# Fitting a nanobody to the helices of a Shewanella immunity protein

The target is an Immunity protein 30 domain-containing protein from Shewanella, possibly just one domain of it.

Target sequence: MKLIEIVKGFPRQENVASFKQCIKGLTDEELLRLTIPLLDEIEGRARICLIKVLSTALKYESSFMVILDIGCRKKLVSEIGEWLKFLVPRIKLKEFVKLVNGYKEHDVEIVSIILYKLQFILDEEQLKKFE

The binder is a 116-residue nanobody, numbered sequentially along its chain.

Starting sequence: EVQLQASGGGLVQAGGSLRLSCAASRSLYSFASLGWYRQAPGKQRELVASISSVGITNYPDSVKGRFAISRDNAENTVYLQMNSLKPEDTAVYYCNTEDYRGRDFWGQGTQVTVSS

Predicted structure:
Amino acid sequence: MKLIEIVKGFPRQENVASFKQCIKGLTDEELLRLTIPLLDEIEGRARICLIKVLSTALKYESSFMVILDIGCRKKLVSEIGEWLKFLVPRIKLKEFVKLVNGYKEHDVEIVSIILYKLQFILDEEQLKKFE
Amino acid sequence: EVQLQASGGGLVQAGGSLRLSCAASRSLYSFASLGWYRQAPGKQRELVASISSVGITNYPDSVKGRFAISRDNAENTVYLQMNSLKPEDTAVYYCNTEDYRGRDFWGQGTQVTVSS
């Protein structure tokens, strides 16, 4: 069964278990190459479930940064809060500040959406780092 | 569309150093692999250096220990530091990116000429 067929059944428990078995032992690079195309082919609860699974399966900060950049650039106002909730705790906040600052030169709308959602995830001292 | 602009090539004496730069029009996080290739006249294009999204680098034996690839994610720029240059390193150098769907993007190339 192809991975796309498995993830289309997310968040069903049997599909999540099958996916976790398929990715067992993969490196972060292998996992990213397999799953990033899937993020464009699924949406809604299935995509959020995949992000949640990846947040626990990936190991390296750079991997979480890759997934965060994808989510931020999609400009998914209703969805981005869930991406941030699962992924921002996996990285140094300093690195996420750098990523967000990079968007300021290209798309102010992305920055506004992210900062609004971060109010529900970060405390006041943390939020000041984005000033 | 991804645009890649390479610079930093030129003429250098053997034993010298050069640093190539490749500016991308998109976040480097968009790519699974970043690399430098070179092509000398009459030869096939060959990999010189690559770096994965998680920082794993690869070099052929011909340049290992002399060349170093690096990336600056904040500036969307890939670098190739070339030290202890030899006449055999003379080639056009191309930066390359591969996205997570397997699509390759190439820069225009920059000439590196190493004189004896």
């Amino acid at each position: 069964m192809k991975l796309i067929e498995i993830v289309k059944g997310f968040p069903r428990q049997e599909n999540v278990a099958s996916f976790k078995q398929c990715i067992k032992g993969l490196t972060d690079e292998e996992l990213l190459r397999l799953t990033i195309p899937l993020l464009d082919e699924i949406e809604g609860r299935a995509r959020i479930c995949l992000i949640k699974v990846l947040s626990t399966a990936l190991k390296y900060e750079s991997s979480f940064m890759v997934i965060l950049d994808i989510g931020c650039r999609k400009k998914l106002v209703s969805e981005i809060g869930e991406w941030l909730k699962f992924l921002v705790p996996r990285i140094k906040l300093k690195e996420f500040v750098k990523l967000v600052n990079g968007y300021k030169e290209h798309d102010v709308e992305i920055v506004s959406i992210i900062l609004y959602k971060l109010q529900f995830i970060l405390d006041e001292e943390q939020l000041k780092k984005f000033e | 569309e991804v645009q890649l602009q390479a610079s930093g090539g030129g003429l250098v004496q053997a034993g010298g150093s050069l640093r190539l730069s490749c500016a991308a029009s998109r976040s480097l996080y968009s790519f699974a692999s970043l690399g430098w290739y070179r092509q000398a006249p009459g030869k096939q294009r060959e990999l010189v250096a690559s770096i994965s999204s998680v920082g794993i680098t690869n070099y052929p034996d011909s340049v290992k220990g002399r060349f170093a690839i690096s990336r600056d994610n904040a500036e969307n720029t890939v670098y190739l530091q070339m030290n202890s240059l030899k006449p055999e390193d003379t080639a056009v150098y191309y930066c390359n990116t591969e996205d997570y769907r397997g699509r390759d993007f190439w820069g225009q190339g920059t000439q590196v000429t190493v004189s004896s």

The site is mostly helical. One stretch of the target, from D28 to D40, mixes charged side chains with the nonpolar L32, I36 and P37. Another runs from S62 to R73, with L99 nearby. Every structure and binding outcome here comes from computation, and nothing has been measured.

## CDR3 and the target's R33 to D40

The first design combines A32->S, S52->N, E98->R and R101->L. The binder's A32 and S52 only graze target R33 and E29, respectively. Its E98 forms a salt bridge with R33, while R101 rests on target P37 and pairs with D40. Once these mutations are introduced, the predicted interaction weakens sharply. The nanobody can no longer be placed reliably. Both bridging side chains are gone, but the blame cannot be divided among the mutations.

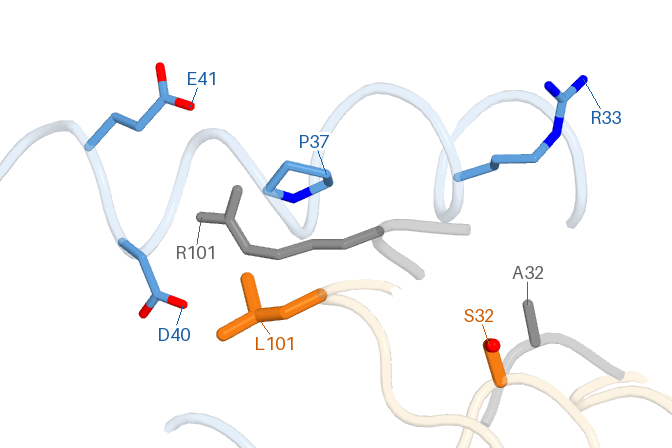
Binder R101->L and A32->S near target R33, P37 and D40, with old side chains gray, new ones orange and target residues blue. Throughout, dashed lines are the polar contacts of just the one model drawn; only those that persist from model to model count as bonds in the text.

Again from the starting sequence, E98->Y and D99->Q replace the acid that bridges to target R33 and a neighbor that brushes it. Against the start, predicted binding is much weaker. No dependable pose emerges. CDR3 loses negative charge beside an arginine, but the tyrosine's bulk or an altered loop shape could equally be responsible.

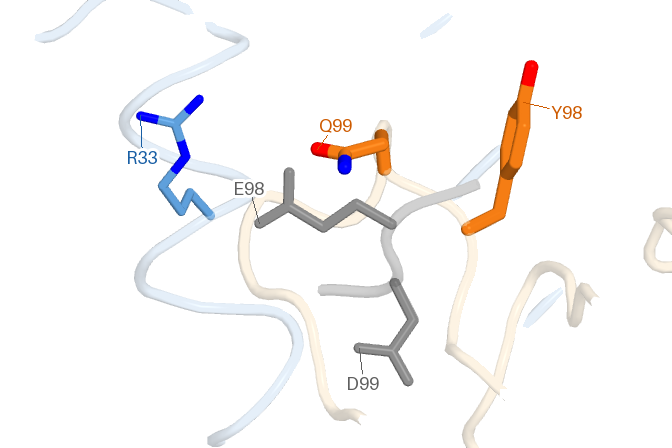
Binder E98->Y and D99->Q beside target R33.

Next come S27->T, where the serine skims target D69, and R101->Y, which replaces the partner of target P37 and D40. It seems that this pair favors predicted binding, and it becomes the best design so far. T27 lies against target D69 and L99, though binder Y29 stops packing against D69. Y101 covers target I36, P37 and D40 and hydrogen-bonds to D40. A tyrosine plausibly suits this patch, offering a ring to the nonpolar part and a hydroxyl to the acid, but the threonine may share the credit.

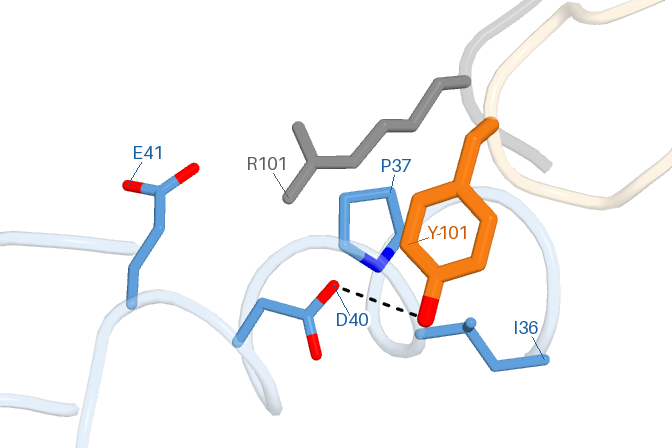
Binder R101->Y with target I36, P37, D40 and E41.

On that background, A32->P, S52->N, E98->R and Y101->L alter the light contacts with target R33 and E29, the bridge to R33, and the ring over I36, P37 and D40. With these in place, the modelled interaction weakens greatly. The binding position becomes uncertain. Leucine cannot hydrogen-bond to D40 and proline constrains the backbone, so either may contribute.

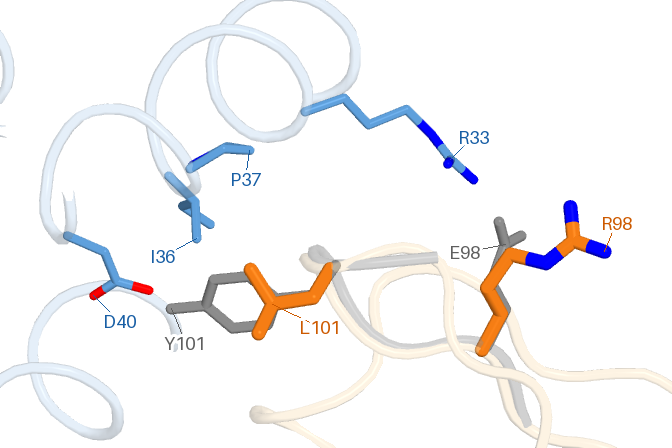
Binder Y101->L and E98->R near target R33, I36, P37 and D40, with the variant overlaid on the earlier design's pose.

## CDR1 and CDR2 along the target's S62 to R73

T27->W replaces the threonine against target D69 and L99, and V54->T changes a valine loosely bordering target D28, E29, Y60, S62 and S63. Compared with the best design so far, this one is predicted to bind far more weakly. The model finds no convincing placement. Tryptophan may be too large for a spot that holds threonine, although it is not tested alone.

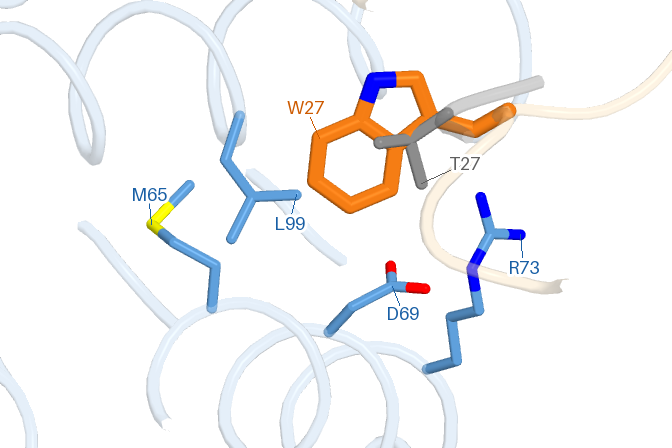
Binder T27->W among target M65, D69, R73 and L99.

The following design carries R26->K, S30->G and E98->D. Binder R26 lies against target R73 despite their like charges, S30 hydrogen-bonds to target D69, and E98 bridges to target R33. These mutations appear strongly unfavorable to predicted binding. K26 makes no lasting contact, G30 hardly reaches D69, and D98 only grazes R33. Binder T27 also slips off target L99, and binder Y29 off target S62. Glycine has no hydroxyl to offer, and the loosening across CDR1 probably matters.

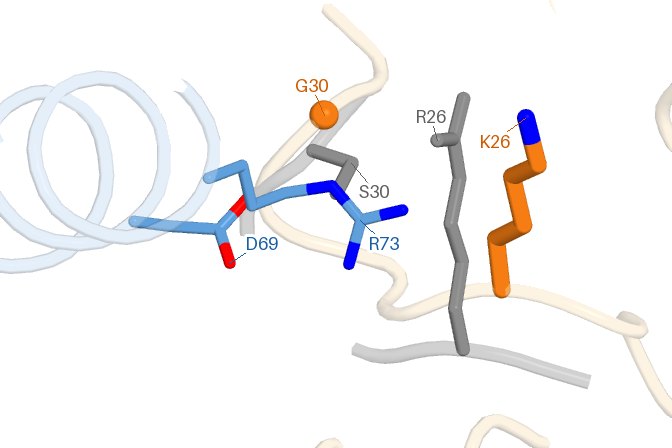
Binder S30->G and R26->K beside target D69 and R73.

F31->L, S52->T, V54->D and E98->R come next. Binder F31 has no consistent target contact, S52 and V54 sit lightly by target E29 and its surroundings, and E98 still bridges to target R33. Once they are introduced, the predicted interaction strengthens, and all are carried forward.

The new side chains do little directly: D54 brushes target S62, and the others have no stable contact. The visible changes are in CDR1. Binder R26 gains a salt bridge to target D69. T27 trades its packing against D69 and L99 for a hydrogen bond to D69 and contact with target G102, while Y29 leaves target S62. I suspect the benefit lies in this reseating, though its cause is not isolated. The bridge to R33 is evidently dispensable here, so its loss alone is a poor explanation for the earlier setbacks.

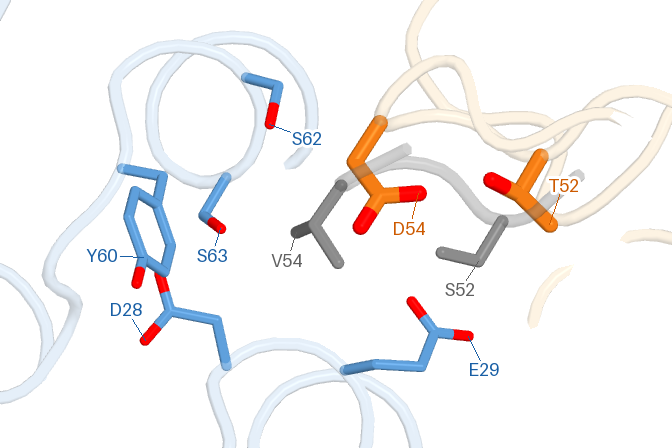
Binder V54->D and S52->T near target D28, E29, Y60, S62 and S63.

R26->L replaces the arginine that now bridges to target D69 and leans on R73, and D54->M replaces the aspartate skimming target S62. Versus the best design so far, computed binding is much weaker. M54 settles against target S62 and S63, but L26 retains only a faint contact with R73. The lost salt bridge likely outweighs the extra packing.

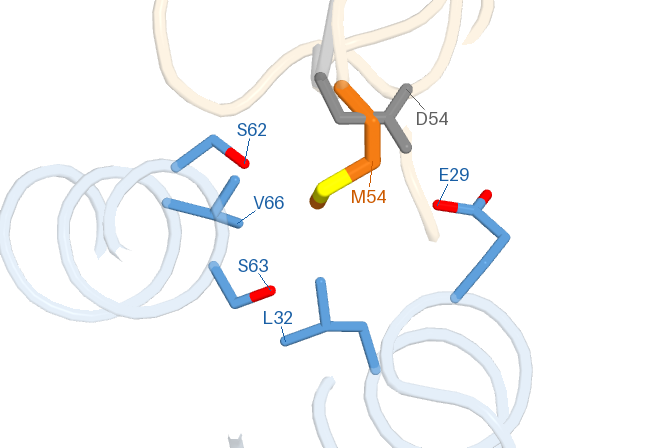
Binder D54->M with target E29, L32, S62, S63 and V66.

## The binder's tyrosines and the loop around target D69

This design combines R26->H, Y29->K, D54->E and Y100->R. Binder R26 pairs with target D69, and D54 lies lightly by target S62. Binder Y29 covers target M65, D69 and L99, while Y100 covers target L32, R33, I36 and V66 and hydrogen-bonds to E29. The set seems highly unfavorable to predicted binding. No trustworthy pose remains. Charged side chains are probably poor substitutes for rings on these partly nonpolar surfaces, and R100 could also be repelled by target R33.

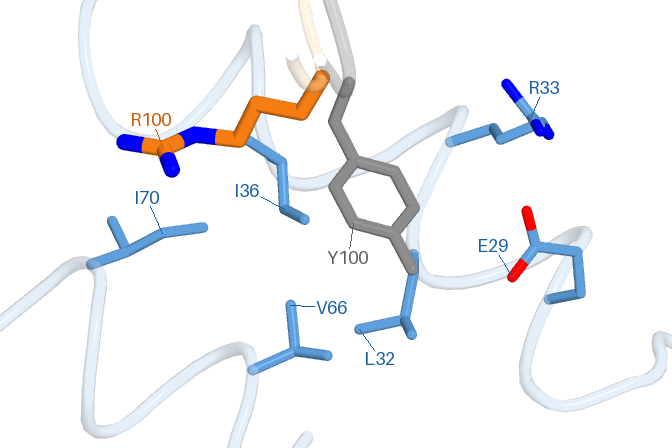
Binder Y100->R near target E29, L32, R33, I36 and V66, with the variant superimposed on the earlier design's pose.

T27->S, L31->F and Y101->R restore starting residues. Binder T27 hydrogen-bonds to target D69 and touches G102 and Y103, L31 has no steady partner, and Y101 spans target I36, P37 and D40. After these reversions, the modelled interaction weakens considerably. R101 regains a salt bridge to D40 without the ring's packing, S27 only grazes target D69 and L99, and F31 stays out of contact. Binder Y29 gains target V66, but R26 loses its bridge to D69, and S30 loses V66 and its backbone hydrogen bond to D69. This supports the earlier threonine and tyrosine pair without separating their contributions.

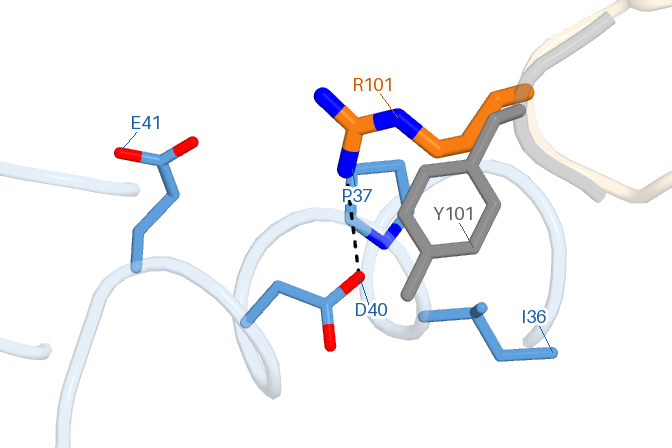
Binder Y101->R with target I36, P37, D40 and E41.

S30->F changes a serine that nestles against target V66, D69 and I70, bonding to D69 through both side chain and backbone. A32->P accompanies it, at a position brushing target R33. Relative to the best design so far, expected binding is far weaker. The complex is not modelled with confidence. A phenyl ring may not fit the serine's niche, and proline may distort the loop.

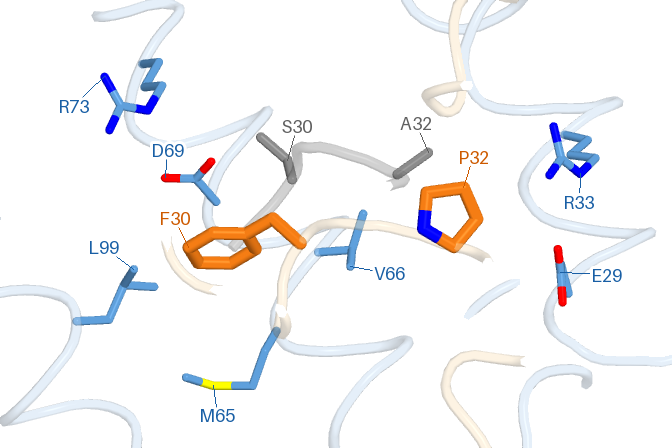
Binder S30->F and A32->P near target E29, R33, V66 and D69.

R26->S, T27->K and S30->R replace the CDR1 side chains bonded to target D69, while Y100->F removes the hydroxyl from the ring bonded to target E29. Together they appear very unfavorable to predicted binding. The nanobody has no reliable position. Offering D69 new positive charges does not suffice, which suggests that fit matters as well as charge. The effect of F100 cannot be separated out.

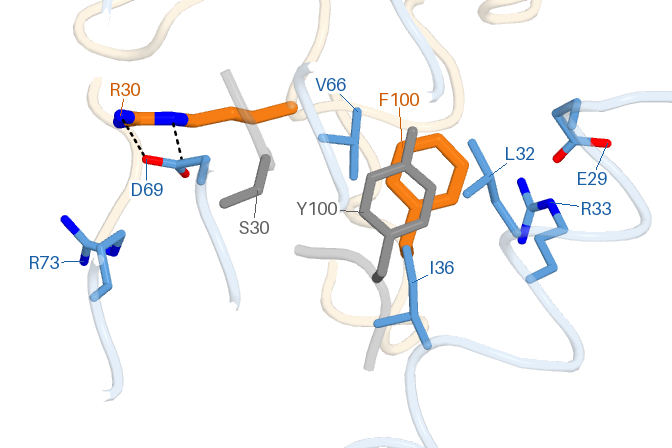
Binder Y100->F and S30->R with target E29, L32, R33, I36, V66 and D69.

T27->F, Y29->L and Y101->F alter the binder's contacts with target D69, G102 and Y103, with M65, D69 and L99, and with I36, P37 and D40, respectively. Once they are made, the predicted interaction weakens drastically. Again the pose is unresolved. Each mutation removes a hydroxyl, including those bonded to D69 and D40, and position 27 once more receives a large ring that may crowd it.

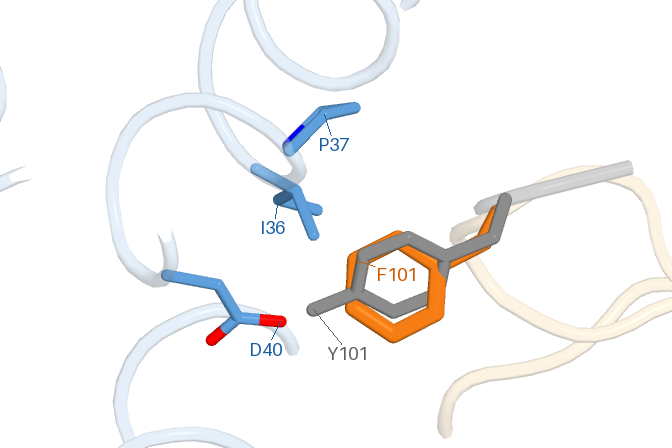
Binder Y101->F by target I36, P37 and D40, with the variant overlaid on the earlier design's pose.

T27->S and S30->L again change hydrogen-bond partners of target D69, alongside L34->M at a binder position with no regular target contact. Set against the best design so far, predicted binding is much weaker. The nanobody shifts. L30 touches target V66 and D69 without hydrogen bonds, and neither S27 nor M34 holds a contact. Binder R26 leaves target R73, and binder Y29 leaves D69 and L99. The small polar side chains seem to help position the whole loop.

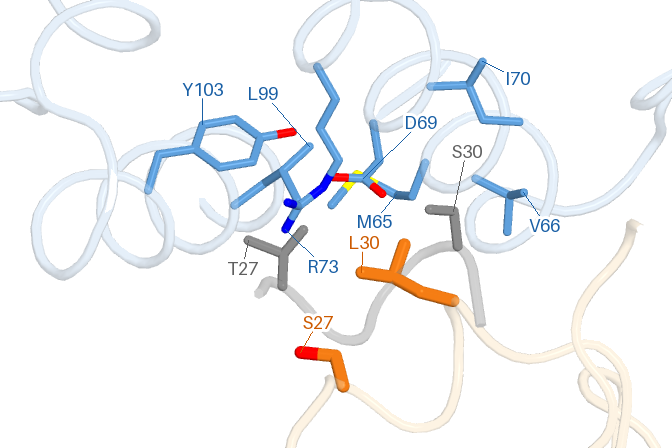
Binder S30->L and T27->S among target M65, V66, D69, I70 and L99.

## Position 54 and the rim of the interface

R26->W, D54->E and Y101->F replace the binder's bridge to target D69, its light touch on S62, and its ring bonded to D40. The combination looks strongly unfavorable to predicted binding. W26 reaches target R73, H106 and I110, and binder S25 gains a backbone hydrogen bond to H106, but the salt bridge is gone and binder S30 loses target V66. E54 rests on target E29 and bonds to its backbone, yet brings negative charge close to D28 and E29. F101 keeps the packing without the hydrogen bond. The added contacts apparently cannot repay the lost polar bonds and likely repulsion.

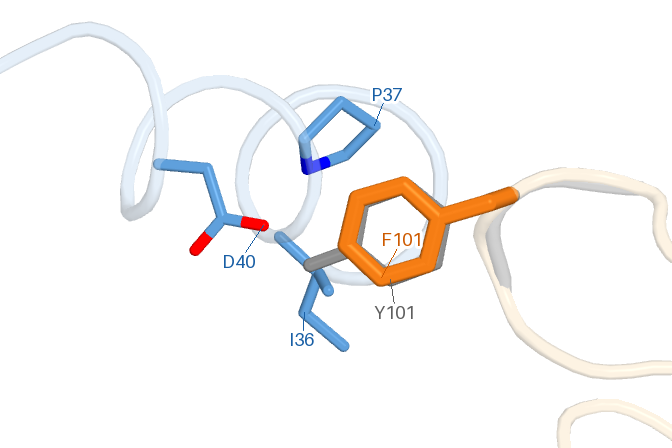
Binder Y101->F with target I36, P37 and D40.

L28->I, A32->S and D54->L change a binder residue with no persistent contact, one grazing target R33, and one grazing target S62. With these introduced, the predicted interaction strengthens, and they are kept. I28 remains out of contact and S32 still only brushes R33, whereas L54 lies against target D28, E29, L32, S62 and S63. Leucine is the likeliest contributor, since it fills space and removes an acid from an acidic neighborhood, but it is not tested alone.

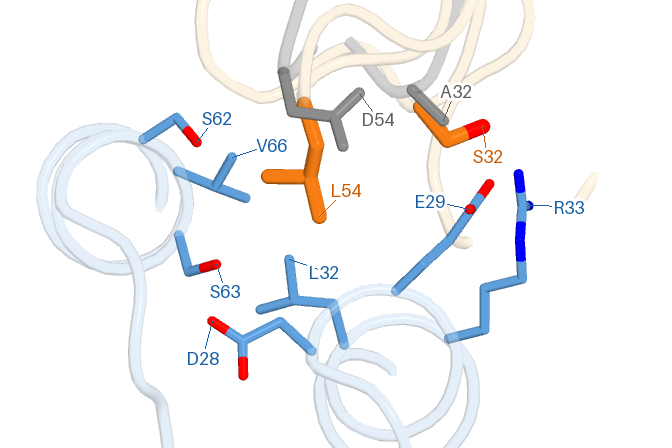
Binder D54->L and A32->S with target D28, E29, L32, R33, S62 and S63.

## What the target wants

This last design is the best overall, with a confidently modelled interface and much stronger predicted binding than the start. It carries S27->T, L28->I, F31->L, A32->S, S52->T, V54->L, E98->R and R101->Y.

Final sequence: EVQLQASGGGLVQAGGSLRLSCAASRTIYSLSSLGWYRQAPGKQRELVASITSLGITNYPDSVKGRFAISRDNAENTVYLQMNSLKPEDTAVYYCNTRDYYGRDFWGQGTQVTVSS

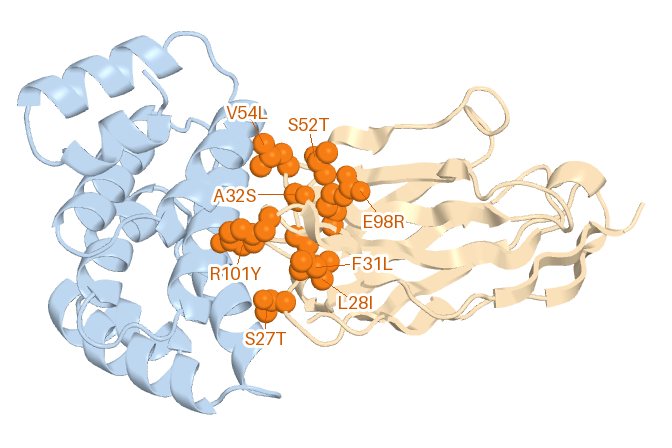
The final complex, with the target pale blue, the binder pale orange and side chains that differ from the start shown as orange spheres.

The predictions favor a CDR1 organized around target D69: arginine at binder position 26 for a salt bridge, and threonine at 27 and serine at 30 for hydrogen bonds. They favor tyrosine at 29 over target M65 and L99, at 100 over L32, R33, I36 and V66, and at 101 over I36 and P37 with its hydroxyl available to D40. At binder position 54, leucine offers uncharged packing between target E29 and S62. A salt bridge to target R33 appears optional.

Since mutations always come in groups, the cautions are inferences too. The predictions argue against bulky side chains at binder positions 27 and 30, proline at 32, replacing R26 or the interface tyrosines, and extending an acid from 54 toward target D28 and E29.